Q: An arginine stands among phenylalanines at this site on the target, a Cro/CI family transcriptional regulator from Bacillales. What suits such a surface?

The target is: MLKNSVREFRARFRFSQQDLADKIGVTRQTIGLIEKGDYAPSVTLALKIAAAFEVPVEEVFRLEGEI

The starting antibody Fv is: VH: QVQLVQSGAEVKKPGASVKVSCKASGYNFTNTYINWMRQAPGQGLEWMGWIRTLNAVTKYADKFQGRVTFTLDTSISTAYMELSRLRSDDTAVYYCARKRRDQYALDYWGQGTLVTVSS VL: DVVMTQSPLSLPVTLGQPASISCRSSQSLVDFRGITYLHWYLQKPGQSPQLLIYKASNRASGVPDRFSGSGSGTDFTLKISRVEAEDVGVYYCMQNIQHPYTFGQGTKLEIK

Predicted structure:
Amino acid sequence: MLKNSVREFRARFRFSQQDLADKIGVTRQTIGLIEKGDYAPSVTLALKIAAAFEVPVEEVFRLEGEI
Amino acid sequence: QVQLVQSGAEVKKPGASVKVSCKASGYNFTNTYINWMRQAPGQGLEWMGWIRTLNAVTKYADKFQGRVTFTLDTSISTAYMELSRLRSDDTAVYYCARKRRDQYALDYWGQGTLVTVSS
Amino acid sequence: DVVMTQSPLSLPVTLGQPASISCRSSQSLVDFRGITYLHWYLQKPGQSPQLLIYKASNRASGVPDRFSGSGSGTDFTLKISRVEAEDVGVYYCMQNIQHPYTFGQGTKLEIK
Repeated sequence: MLKNSVREFRARFRFSQQDLADKIGVTRQTIGLIEKGDYAPSVTLALKIAAAFEVPVEEVFRLEGEI
Repeated sequence: QVQLVQSGAEVKKPGASVKVSCKASGYNFTNTYINWMRQAPGQGLEWMGWIRTLNAVTKYADKFQGRVTFTLDTSISTAYMELSRLRSDDTAVYYCARKRRDQYALDYWGQGTLVTVSS
Repeated sequence: DVVMTQSPLSLPVTLGQPASISCRSSQSLVDFRGITYLHWYLQKPGQSPQLLIYKASNRASGVPDRFSGSGSGTDFTLKISRVEAEDVGVYYCMQNIQHPYTFGQGTKLEIK
């Protein structure tokens, strides 16, 4: 299961969902779906999100409960 | 060996612009941030912003928004800071410093560039 | 902005004696993961700043073990167990939990 800390990192940087969406070139709705876990981003999108937060992608997105 | 080497001192008149270079060596330039700080004579340090060397995305401190521009020439591993509409209170030593994406602190600093703005 | 307040601003110390520098932030420097975004720098006379301590308590490479950092939340301390002549300069704390990054006013350490 893919887990993420997008909401928490967004709060640290004081980004609204719209602010983050603008920085990485997606819609606010897409950010919302990612935060909920309803949409798994592409590798490219995940890397862009992590870059906006100045951290490696593994600090933002994690696999948990794997076989 | 990681090194950041900055361009030499500059003397400018009010209203002019200055462009300071910061040449990196001894590491992979393209996966870091170059931060810019300044220090007025006898004063403390002030952060101006950063540029991400991978894609030239910038963040400027609000105080400098509209007057400062960060750019890159990745072919020579060099970052630039240009400050326009100079005032006498822009007299300071300007520093570049590296922040790696997987690190937390500004770990290597350039030697500084004195910019003097006098009428 | 996060305000960083250092004390003392001037610190005369006898060679071989301990020194302690305080840094206080106007808000917590600890993120949701428990990581502390407080770093210490030394600017020796005529030189650029150099990293001493990152994440409150981790010595940077090449930094002697007489330097130590501690604290969490909003109150942080840099300690030098025995001051040497080469430790003279201005010490700065810095936060980068959020933009803008901000520095303390500096603490000038001198040998008396």

A: Every structure and binding effect discussed here is computed, not measured. HC and LC mark the antibody's heavy and light chains, each numbered sequentially.

Q: Is binding preserved in the HC Arg52Tyr/LC Ile97Tyr mutant?

A: Preserved and improved, in the prediction, so this becomes the baseline. The starting antibody cannot be placed reliably on the target. Now HC Tyr52 rests on target Ala51, while LC Tyr97 lies against target Arg12 and hydrogen-bonds to it through the backbone. This comparison alone cannot divide the credit.

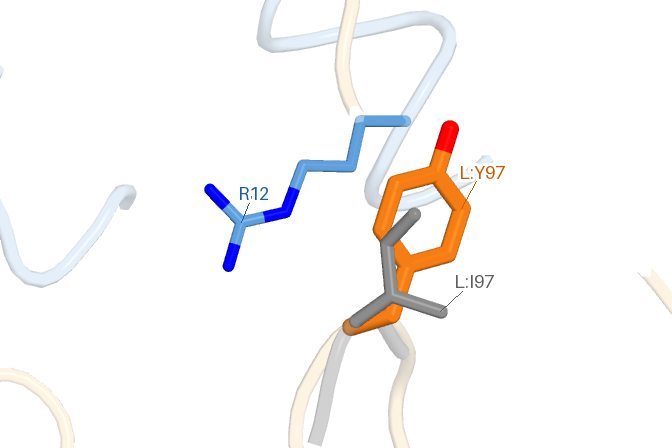
LC Ile97Tyr beside target Arg12, with the old side chain gray, the new one orange and the target blue. Here and below, any dashes link polar atoms that lie close in one sampled model; the text counts only contacts that most of the models share.

Q: Is the LC Tyr97Ile reversion a stronger binder than the baseline?

A: No, it is predicted to be equivalent, and tyrosine stays. Isoleucine keeps both contacts with target Arg12, although some others go, including LC Gln98's hydrogen bond to that residue's backbone. This points to HC Tyr52 as the source of the earlier gain.

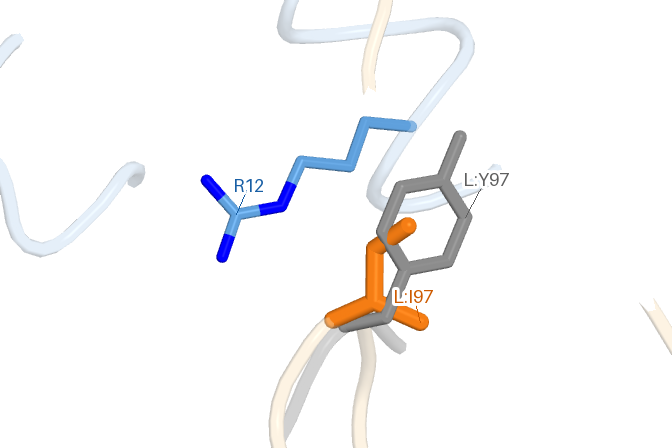
LC Tyr97Ile beside target Arg12.

Q: What's the binding verdict on LC His99Arg?

A: Unfavorable: much weaker predicted binding. The histidine touches target Phe13 and hydrogen-bonds to target Glu54, whereas the mutant has no dependable pose. Arginine could pair with glutamate in principle, but it may be too long for this spot.

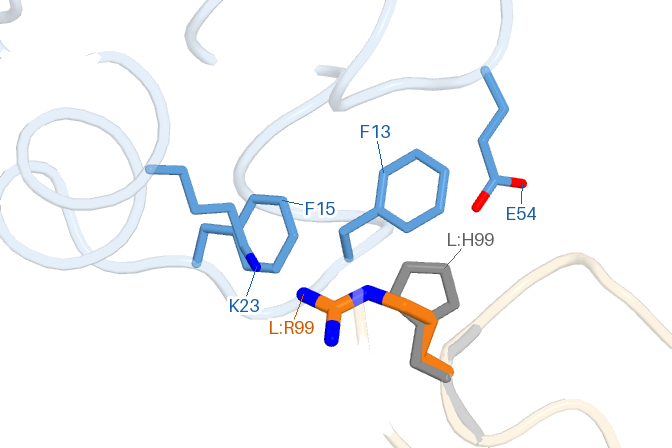
LC His99Arg laid onto the baseline pose, near target Phe13, Phe15, Lys23 and Glu54.

Q: Is binding preserved with LC Tyr97Ile/LC His99Asn?

A: No, it is predicted to fall sharply, and the antibody's placement becomes uncertain. Since the isoleucine alone is tolerated, suspicion falls on asparagine, which may not reproduce histidine's contacts with target Phe13 and Glu54.

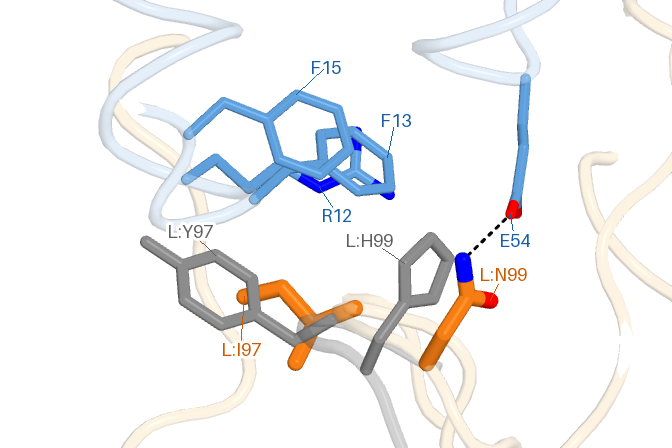
LC Tyr97Ile/LC His99Asn with target Arg12, Phe13, Phe15 and Glu54.

Q: Does HC Asp102Gly/LC Tyr97Gly bind more strongly than the baseline?

A: No, it is modelled as weaker, with no settled pose. In the baseline, HC Asp102 only grazes target Pro56, and LC Tyr97 lies against target Arg12. Glycines remove side chains and may loosen both loops, but neither substitution can be singled out.

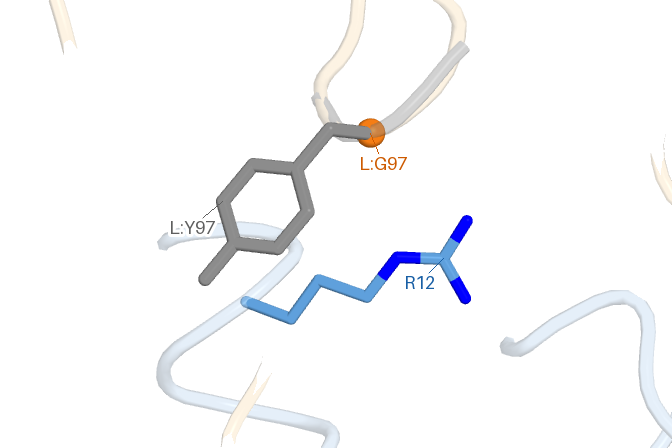
LC Tyr97Gly beside target Arg12.

Q: What's the verdict on LC Arg33Trp?

A: Unfavorable: computed binding is far weaker, and no reliable arrangement emerges. The arginine leans on target Phe9 and forms a salt bridge with target Glu59, despite the nearby positive charge of target Arg12. Tryptophan cannot make that bridge, and its bulk may also fit poorly.

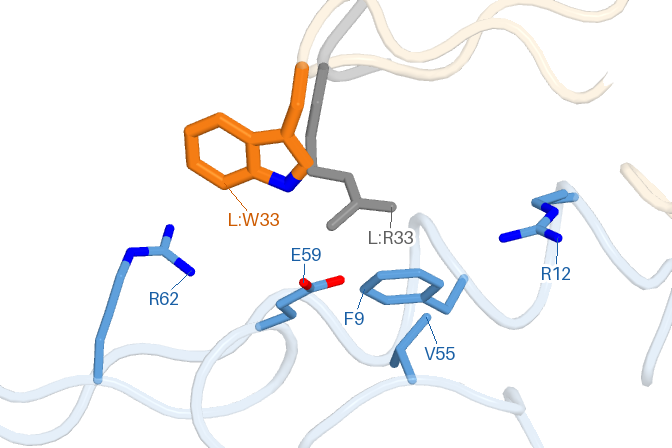
LC Arg33Trp laid onto the baseline pose, near target Phe9, Arg12 and Glu59.

Q: Does binding hold up in HC Tyr33Phe/LC His99Ser?

A: No, the prediction has it reduced and leaves the pose unresolved. HC Tyr33 touches target Ala51 and Glu54 and hydrogen-bonds to the alanine's backbone. Phenylalanine lacks the hydroxyl, and serine may fall short of histidine's partners, target Phe13 and Glu54. Either loss could matter.

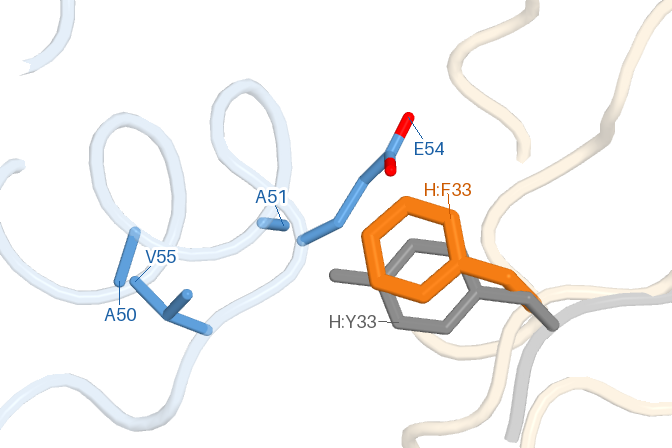
HC Tyr33Phe laid onto the baseline pose, near target Ala50, Ala51, Glu54 and Val55.

Q: Is HC Asn55Leu a stronger binder than the baseline?

A: Yes, it is predicted to be stronger and is carried forward. Asparagine has no lasting contact, while leucine settles against target Leu47 and Lys48, probably because it suits their hydrocarbon portions. Elsewhere, HC Lys99 gains a salt bridge to target Glu54, and HC Arg101 meets target Pro56.

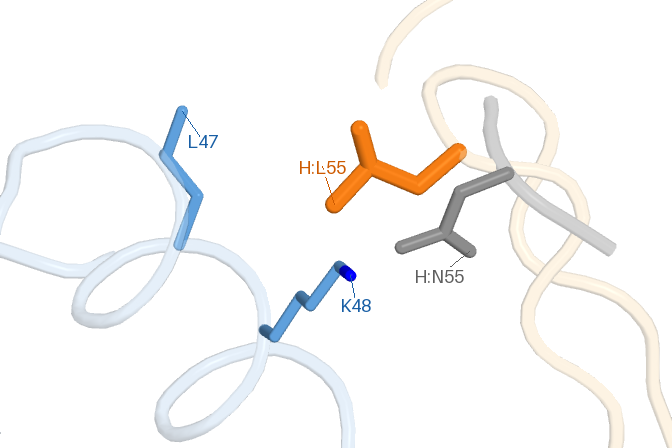
HC Asn55Leu with target Leu47 and Lys48.

Q: What's the verdict on LC Tyr97Ile in this background?

A: Indifferent: no real change in predicted binding, so the baseline stands. Both contacts with target Arg12 persist, and LC Gln98 again loses its hydrogen bond to that residue's backbone at little apparent cost.

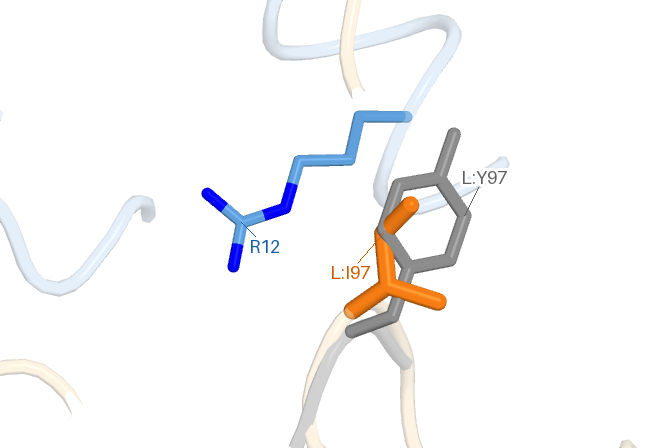
LC Tyr97Ile next to target Arg12.

Q: Is binding preserved with HC Val57Met?

A: Preserved and greatly improved, as modelled, making this the baseline. Valine makes no consistent contact, but the longer, flexible methionine reaches target Lys23, Ala51 and Ala52, plausibly filling a nonpolar gap. The backbone of HC Thr58 also gains a hydrogen bond to target Lys23, which no longer sits near the like charge of HC Lys59. These changes seem to outweigh losing HC Leu55's contact with target Leu47 and HC Lys99's salt bridge.

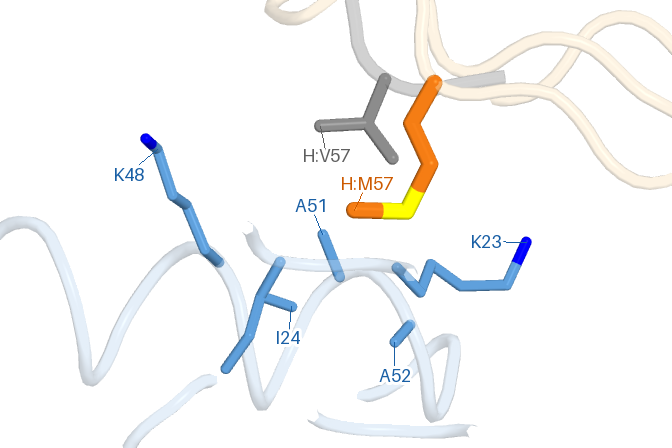
HC Val57Met among target Lys23, Ile24, Lys48, Ala51 and Ala52.

Q: With methionine in place, does LC Tyr97Ile make a stronger binder?

A: No, an equivalent one by prediction, and tyrosine is retained. LC Gln98 loses the same bond, while isoleucine still lies against target Arg12 and keeps the backbone hydrogen bond, which needs no aromatic ring.

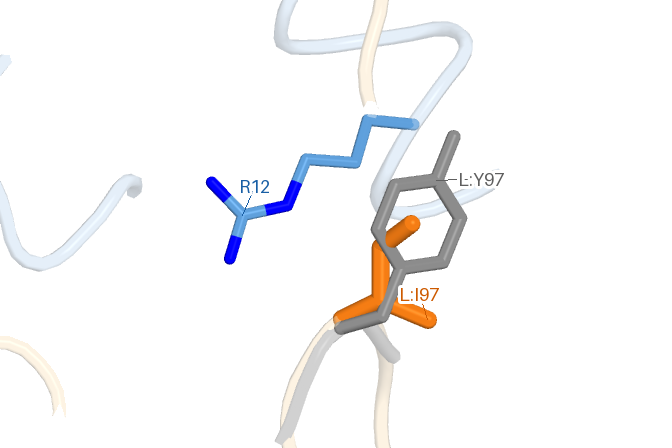
LC Tyr97Ile with target Arg12.

Q: What's the binding verdict on HC Tyr104Pro?

A: Favorable: stronger computed binding, and proline joins the baseline. Tyrosine only brushes target Glu59 and proline has no stable contact, so direct contacts don't explain the gain. Proline may shape the loop, since HC Asp102 now rests against target Pro56.

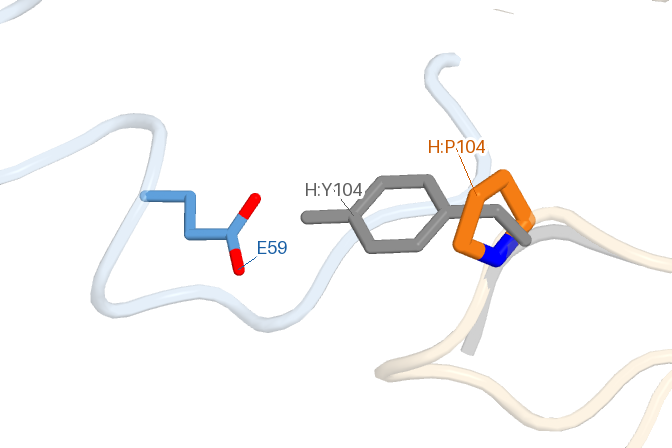
HC Tyr104Pro with target Glu59.

Q: Is binding preserved in HC Arg101Ile/LC His99Thr?

A: Yes, it is predicted to be essentially preserved, and the baseline is unchanged. Isoleucine keeps arginine's contact with target Pro56 and adds target Val55. Threonine trades histidine's contacts with target Phe13 and Glu54 for a backbone hydrogen bond to target Arg14. Meanwhile HC Lys99 leans on target Glu54, LC Asp31 forms a salt bridge with target Arg12, and HC Asp102 leaves target Pro56. Gains and losses may cancel, so the histidine is not indispensable in every setting.

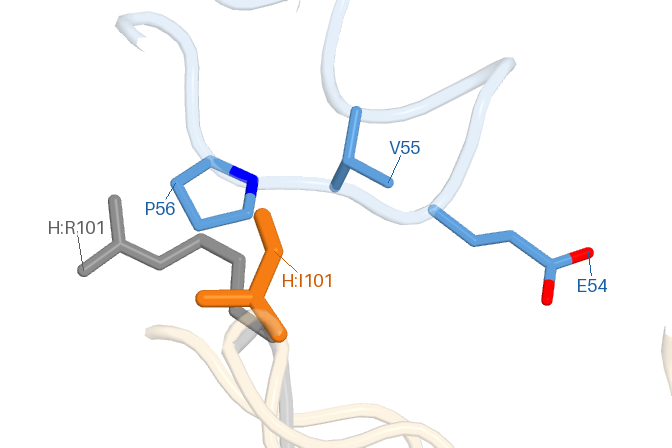
HC Arg101Ile with target Glu54, Val55 and Pro56.

Q: Is LC Tyr97Phe stronger than the baseline?

A: No, modelled binding is equivalent, and the substitution is not kept. Phenylalanine makes the same contacts with target Arg12, suggesting that the hydroxyl adds little.

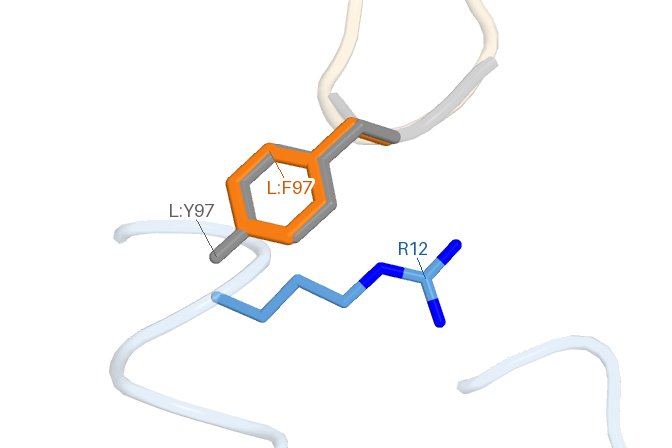
LC Tyr97Phe beside target Arg12.

Q: What's the verdict on HC Asp102Tyr/LC Tyr97Trp?

A: Unfavorable: weaker predicted binding. HC Tyr102 keeps the contact with target Pro56 and adds packing and a hydrogen bond with target Glu58, while LC Trp97 retains both contacts with target Arg12. The contacts don't account for the decline, and neither substitution can be blamed alone.

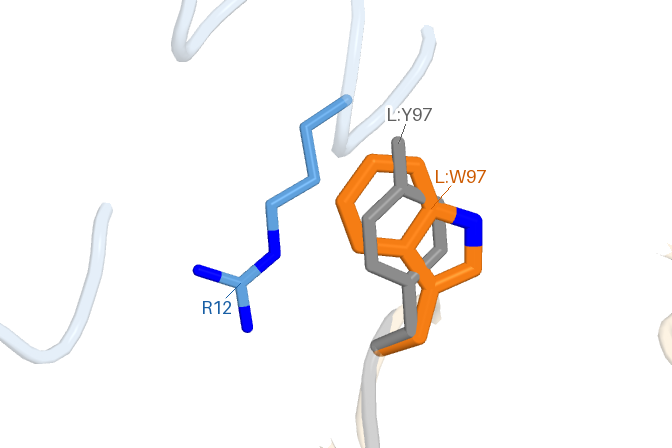
LC Tyr97Trp beside target Arg12.

Q: Is binding preserved with LC Tyr37Lys?

A: No, it is expected to be reduced. Tyrosine lies against target Arg12 and hydrogen-bonds to it. Lysine still touches it, but replaces that bond with a nearby positive charge, which probably repels. HC Asp102 also loses target Pro56. New contacts from HC Arg101 to target Ala51 and Val55, and a salt bridge from LC Asp1 to target Arg14, apparently don't compensate.

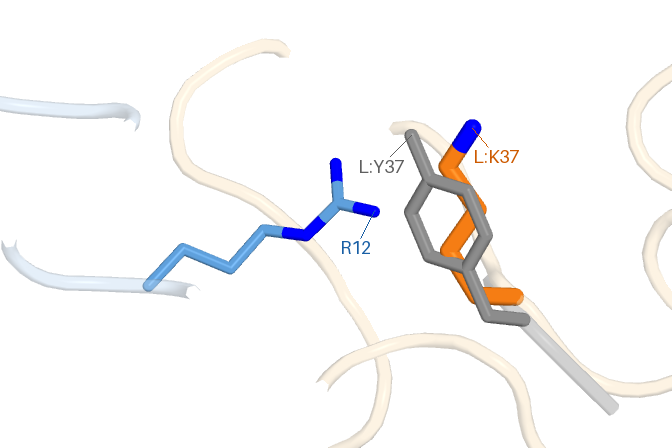
LC Tyr37Lys beside target Arg12.

Q: Which design comes out best overall?

A: The one carrying HC Arg52Tyr/HC Asn55Leu/HC Val57Met/HC Tyr104Pro/LC Ile97Tyr. It is predicted to bind far better than the start, with a confidently modelled interface.

Its sequence is: VH: QVQLVQSGAEVKKPGASVKVSCKASGYNFTNTYINWMRQAPGQGLEWMGWIYTLLAMTKYADKFQGRVTFTLDTSISTAYMELSRLRSDDTAVYYCARKRRDQPALDYWGQGTLVTVSS VL: DVVMTQSPLSLPVTLGQPASISCRSSQSLVDFRGITYLHWYLQKPGQSPQLLIYKASNRASGVPDRFSGSGSGTDFTLKISRVEAEDVGVYYCMQNYQHPYTFGQGTKLEIK

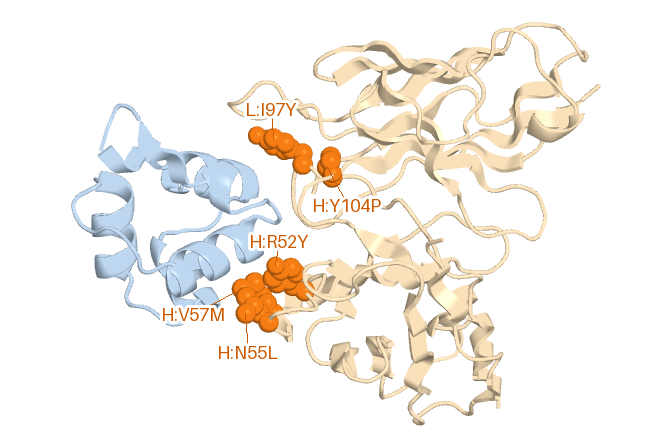
The whole final complex, with the target pale blue, the antibody pale orange and the side chains that differ from the start as orange spheres.

Q: So what does this target want from a binder?

A: The predictions favor surrounding target Arg12 with LC Tyr37 and backbone hydrogen bonds from LC Asn96 and LC Tyr97. At LC position 97, tyrosine, phenylalanine and isoleucine serve about equally. Nearby, LC Phe32 and LC Arg33 cover target Phe9, and that arginine pairs with target Glu59.

Around target Glu54, they favor rings that can hydrogen-bond: HC Trp50, LC His99 and LC Tyr101, with HC Tyr33 bonding to the backbone of target Ala51. The patch formed by target Lys23, Lys48, Ala51 and Ala52 suits hydrophobic side chains with enough reach, namely HC Tyr52, HC Leu55 and especially HC Met57. Proline is favored at HC position 104, perhaps for loop shape.

The predictions argue against lysine at LC position 37, tryptophan at LC position 33, and arginine or probably asparagine at LC position 99. They also disfavor the paired glycines, the paired larger aromatics at HC position 102 and LC position 97, and HC Tyr33Phe together with LC His99Ser.